The target is a nucleotidyltransferase domain-containing protein from Actinomycetes.

Target sequence: MSAPWTIALATVAEQLNGDRIEWMLLGSAATALRGVPIVPGDIDIAVLTADGVTRAATVLPTPDALDAPERIQSGVPSDWISTAAEPTLQFGHIRERWTFGRWMIDGVKVELAHIDQPAVAALMIETRARLVWHERETLNCHGQPVPTVPIEVQLATMIARQQDTRLDATMAAIDTTRLNLPLLRRAISDKQAEVPAMTVPQSLQRLLTIAQTTTD

Starting minibinder sequence: MSLAQKIVDEMNELFKEVEARYASNYDRMTQASKDEYDELMKQDNDAIGRKDFEEALEVVKKLFEVVKRAD

Every structure here, and every gain, loss or lack of change, is a computed estimate rather than a measurement.

## Threonine at 44

What happens with threonine in place of the binder's Asp44?

The mutation is predicted to weaken binding greatly. Asp44, on the second helix, hydrogen-bonds to target His93, whereas the variant cannot be placed reliably on the target. Threonine branches close to the backbone and may fit this helical site poorly. The starting design remains the template, the best design so far.

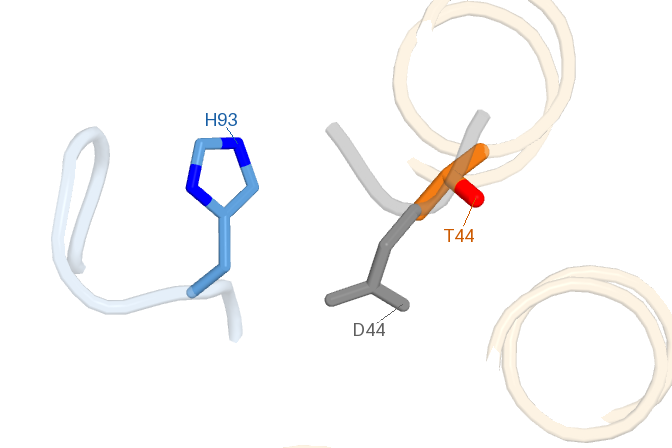
Threonine (orange) in place of the binder's Asp44 (gray), with target His93 in blue. Throughout, dashed lines are the polar contacts of just the one model drawn; some don't hold up in repeat predictions, and the text doesn't count them.

## Aspartate at 12

How does the binder fare with aspartate in place of Asn12?

It is a far poorer predicted binder, and the template stays. Asn12, on the first helix, hydrogen-bonds to the backbone of target Gln90; with aspartate, the binding arrangement is uncertain. Aspartate has a similar shape but is charged and cannot donate a side-chain hydrogen bond, which suggests that the amide matters.

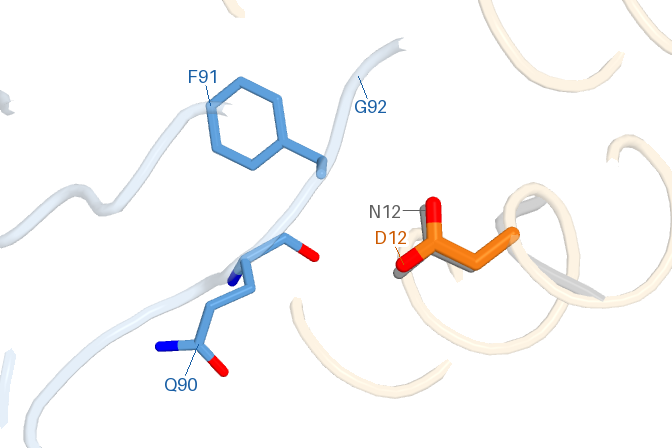
Aspartate in place of Asn12, laid onto the template's pose beside target Gln90, Phe91 and Gly92.

## Serine at 44

What does serine in place of the binder's Asp44 do?

It is predicted to strengthen binding, and this variant becomes the template. Serine gives up the hydrogen bond to target His93 and finds no lasting partner. Elsewhere, binder Asn12 gains contact with target Phe91 and a hydrogen bond to the backbone of target Gly92. Binder Phe15 also meets Gly92, while binder Lys51 leaves Phe91. A small, unbranched residue may let the first helix settle closer in a way threonine does not.

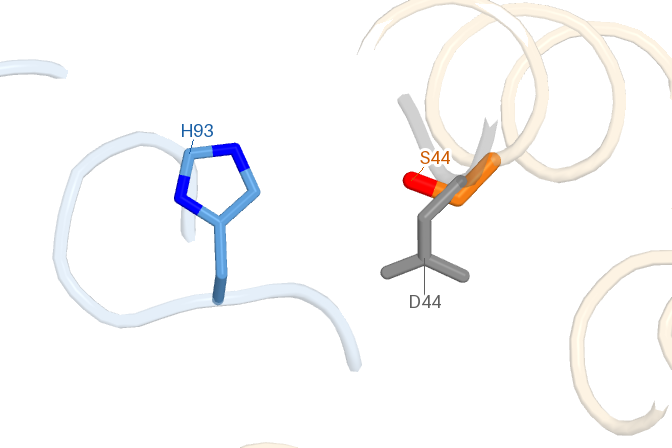
Serine in place of Asp44, near target His93.

## Lysine at 5

What is the effect of lysine in place of the binder's Gln5?

The mutation is predicted to boost binding and is carried forward. In the template, this first-helix glutamine rests against target Leu89. Lysine keeps that contact and also reaches target Glu86, while binder Lys51 regains target Phe91. Its long carbon chain plausibly suits the leucine and its positive tip the glutamate, although no salt bridge is modelled.

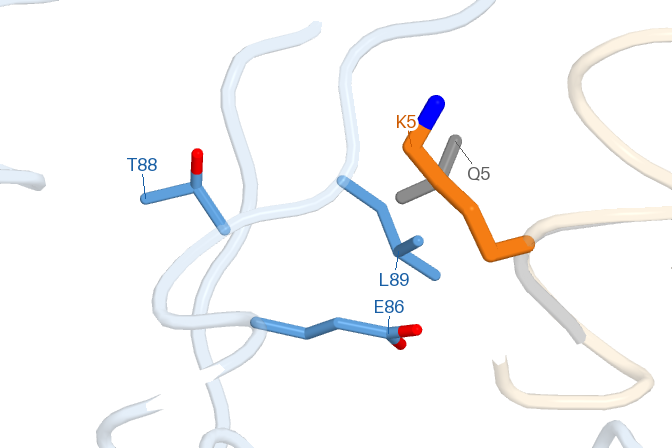
Lysine in place of Gln5, with target Glu86, Thr88 and Leu89.

## Lysine at 3

How does lysine in place of the binder's Leu3 compare?

It is far inferior by the score and is dropped. Leu3, early in the first helix, lies against target Pro77, whereas lysine only grazes target Gly75. Losing a nonpolar partner for the proline ring may contribute.

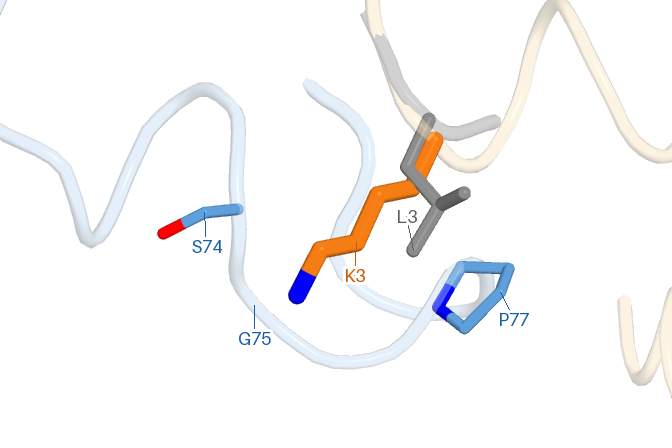
Lysine in place of Leu3, with target Ser74, Gly75 and Pro77.

## Aspartate at 19

What follows from aspartate in place of the binder's Glu19?

The mutation is predicted to destabilize the complex severely, so glutamate stays. From the first helix, Glu19 contacts target His93 and Ile94 and hydrogen-bonds to the Ile94 backbone. The variant yields no trustworthy model of the complex. Aspartate keeps the charge but is one carbon shorter, so reach seems to matter.

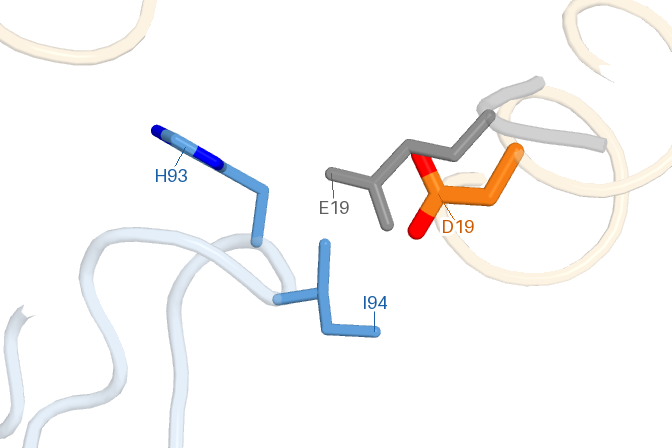
Aspartate in place of Glu19, beside target His93 and Ile94.

## Methionine at 3

What about methionine in place of the binder's Leu3?

It is predicted to diminish binding sharply and is not kept. Leucine touches target Pro77, but with methionine the binder's position is in doubt. Since methionine is also nonpolar, leucine's compact, branched shape may be what both it and lysine lack.

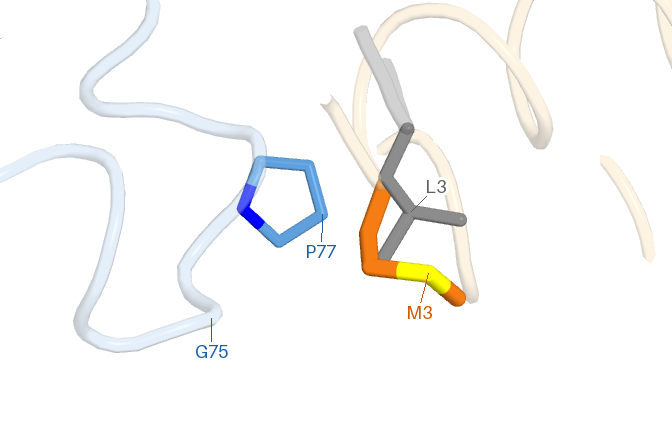
Methionine in place of Leu3, near target Gly75 and Pro77.

## Isoleucine at 53

How does the complex respond to isoleucine in place of the binder's Phe53?

The variant is a much poorer predicted binder, leaving the template unchanged. Phe53, on the third helix, nestles against target Leu89 and Phe91; isoleucine meets target Pro77 instead. Binder Val8 picks up Leu89, but binder Lys51 loses Phe91. The broad aromatic ring probably covers this hydrophobic patch as the smaller side chain cannot.

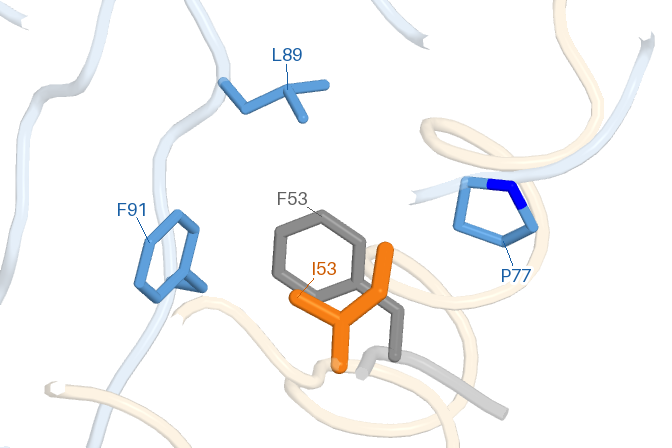
Isoleucine in place of Phe53, with target Pro77, Leu89 and Phe91.

## Aspartate at 4

What happens with aspartate in place of the binder's Ala4?

The mutation is predicted to weaken binding drastically and is discarded. Ala4, on the first helix, tucks against target Pro77 and Trp80, while the variant has no dependable placement. Pressing a larger, charged group against these rings is likely to be costly.

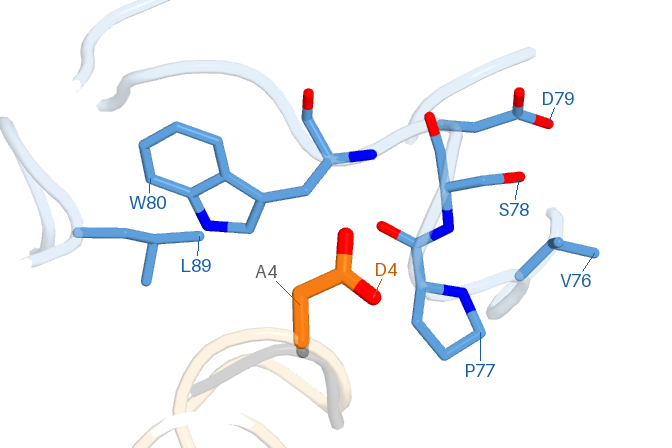
Aspartate in place of Ala4, laid onto the template's pose among target residues including Pro77, Asp79 and Trp80.

## Tryptophan at 15

What does tryptophan in place of the binder's Phe15 do?

It is predicted to stabilize the complex and joins Ser44 and Lys5 in the template. At this first-helix position, both side chains lie against target Gly92 and His93, so the contacts alone do not explain the gain. The larger ring may cover more of the backbone that glycine leaves exposed.

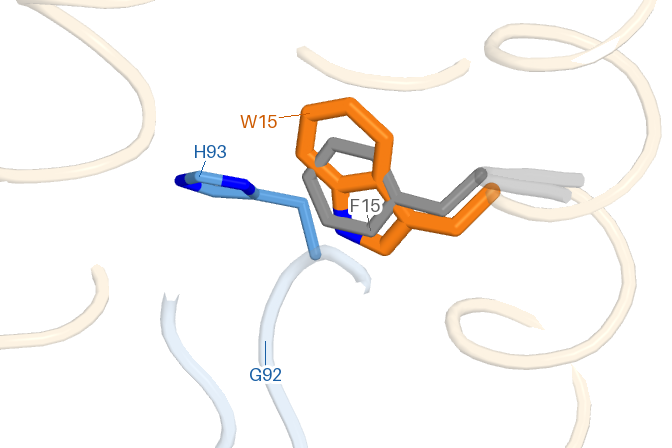
Tryptophan in place of Phe15, with target Gly92 and His93.

## Glycine at 19

How does the binder fare with glycine in place of Glu19?

It is greatly inferior by the score, and the template stands. The contacts with target His93 and Ile94 disappear, including the backbone hydrogen bond. Binder Leu3 also loses target Pro77, and a new salt bridge from binder Lys51 to target Glu111 does not compensate. As with aspartate, lost reach is a likely cause, and glycine may also loosen the helix.

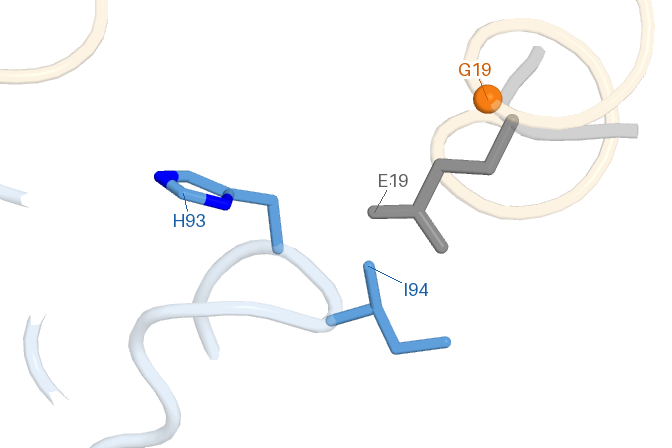
Glycine in place of Glu19, near target His93 and Ile94.

## Lysine at 12

What comes of lysine in place of the binder's Asn12?

The mutation is predicted to diminish binding greatly and is set aside. The template has a hydrogen bond from Asn12 to the backbone of target Gln90, whereas the variant's fit is unresolved. Lysine can donate hydrogen bonds, but its length and charge may not suit this spot.

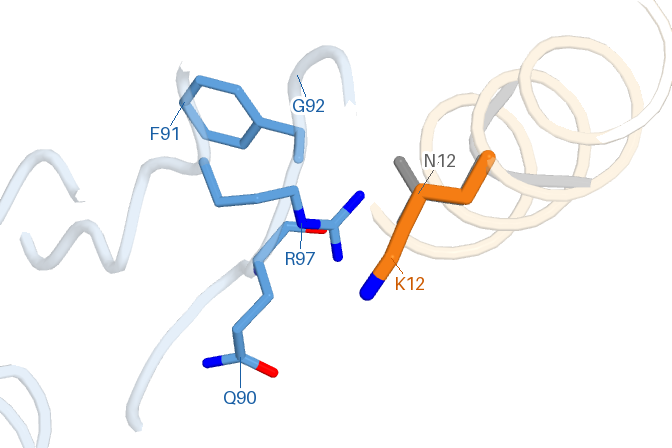
Lysine in place of Asn12, laid onto the template's pose with target Gln90, Phe91, Gly92 and Arg97.

## Lysine at 54

What is the effect of lysine in place of the binder's Glu54?

Predicted binding is about the same, so the template keeps glutamate. Either side chain touches target Pro77 from the third helix. That contact probably relies on the carbon stretch they share, with charge playing little part.

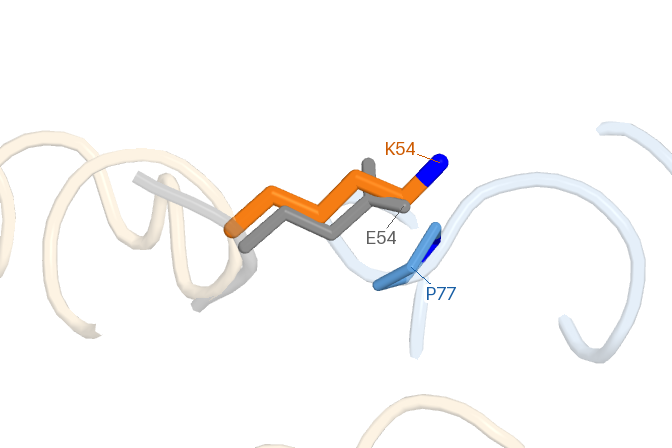
Lysine in place of Glu54, beside target Pro77.

## Valine at 4

How does valine in place of the binder's Ala4 compare?

It is roughly equal by the score and is not adopted. Valine keeps target Trp80 but loses target Pro77. Binder Leu3 and Ile7 also part from Pro77, and binder Val8 from target Phe91. The contacts do not explain why this costs so little, though extra nonpolar surface against Trp80 might offset the losses.

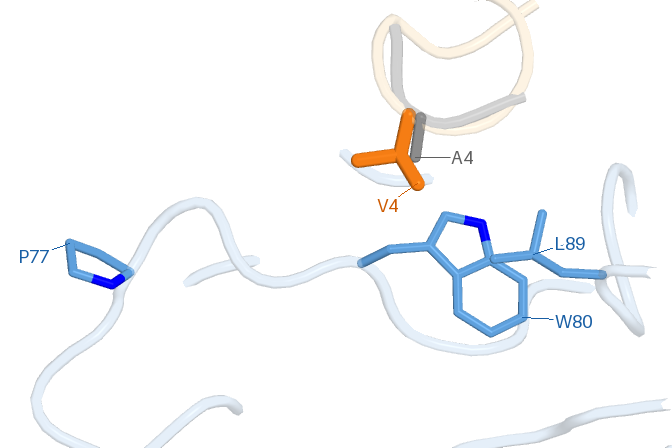
Valine in place of Ala4, with target Pro77, Trp80 and Leu89.

## Glutamate at 4

What about glutamate in place of the binder's Ala4?

It is predicted to destabilize the complex greatly, so alanine stays. Glutamate holds neither target Pro77 nor Trp80, and the binder shifts. Binder Ser2 loses its hydrogen bonds to target Glu86, and binder Ile7 leaves Pro77. Taken with aspartate and valine, this suggests that the site accepts small nonpolar groups and resists acidic ones.

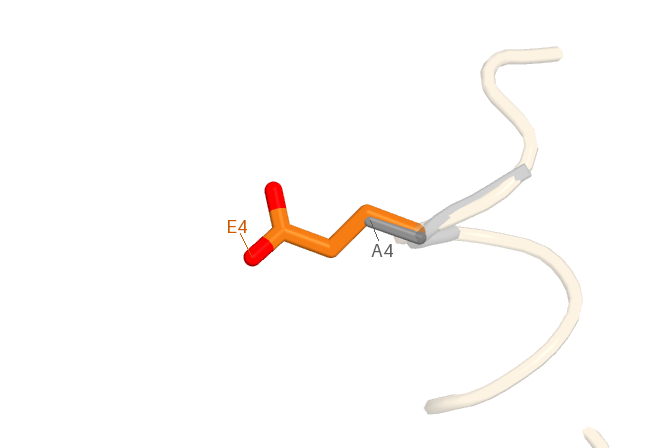
Glutamate in place of Ala4, with the template laid onto the variant's pose and no target residue near enough to draw.

## Tyrosine at 12

What follows from tyrosine in place of the binder's Asn12?

The variant is a far poorer predicted binder and is not retained. Tyrosine leans on target Arg97 instead of hydrogen-bonding to the backbone of target Gln90. Binder Lys51 gains a salt bridge to target Glu111, again without making up the loss. Like the aspartate and lysine variants, this points to a need for a short, neutral amide.

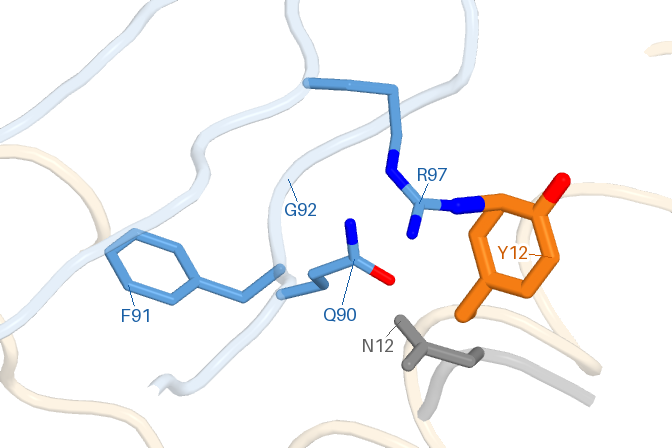
Tyrosine in place of Asn12, with target Gln90, Phe91, Gly92 and Arg97.

## What does this target want from a binder?

The best design has lysine in place of Gln5, tryptophan in place of Phe15 and serine in place of Asp44. It is a far better predicted binder than the starting design, and its interface is modelled with confidence.

Final sequence: MSLAKKIVDEMNELWKEVEARYASNYDRMTQASKDEYDELMKQSNDAIGRKDFEEALEVVKKLFEVVKRAD

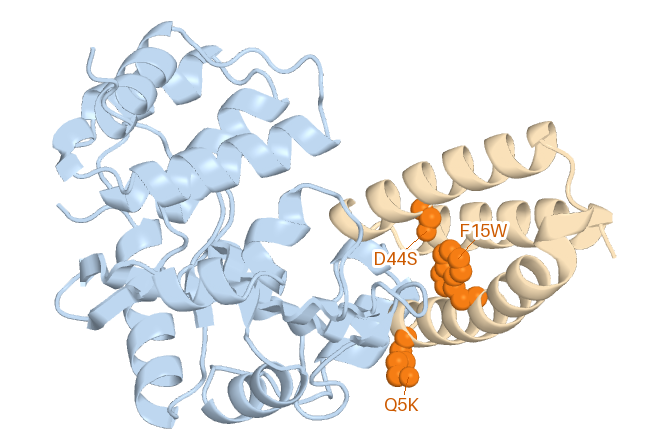
The whole final complex, with the target in pale blue, the binder in pale orange and the mutated side chains as orange spheres.

The predictions favor a first helix that meets the target's backbone with polar side chains of well-matched length: Asn12 for target Gln90 and Glu19 for target Ile94. Between them, they prefer a large aromatic ring at binder position 15, over target Gly92 and His93. Near the start of the helix, they favor leucine at position 3 against target Pro77, a small nonpolar residue at 4 against target Trp80, and lysine at 5 along target Leu89 and Glu86, with binder Ser2 also hydrogen-bonding to Glu86.

Elsewhere, the predictions favor binder Phe53 on target Leu89 and Phe91 and a small serine at binder position 44, while position 54 accepts glutamate or lysine. Binder Ile7, Val8, Met41, Ile48 and Lys51 add packing, though their preferences are untested. The mutations to avoid, by these predictions, are long flexible side chains at 3, acids at 4, charged or bulky residues at 12, shorter ones at 19, threonine at 44 and isoleucine at 53.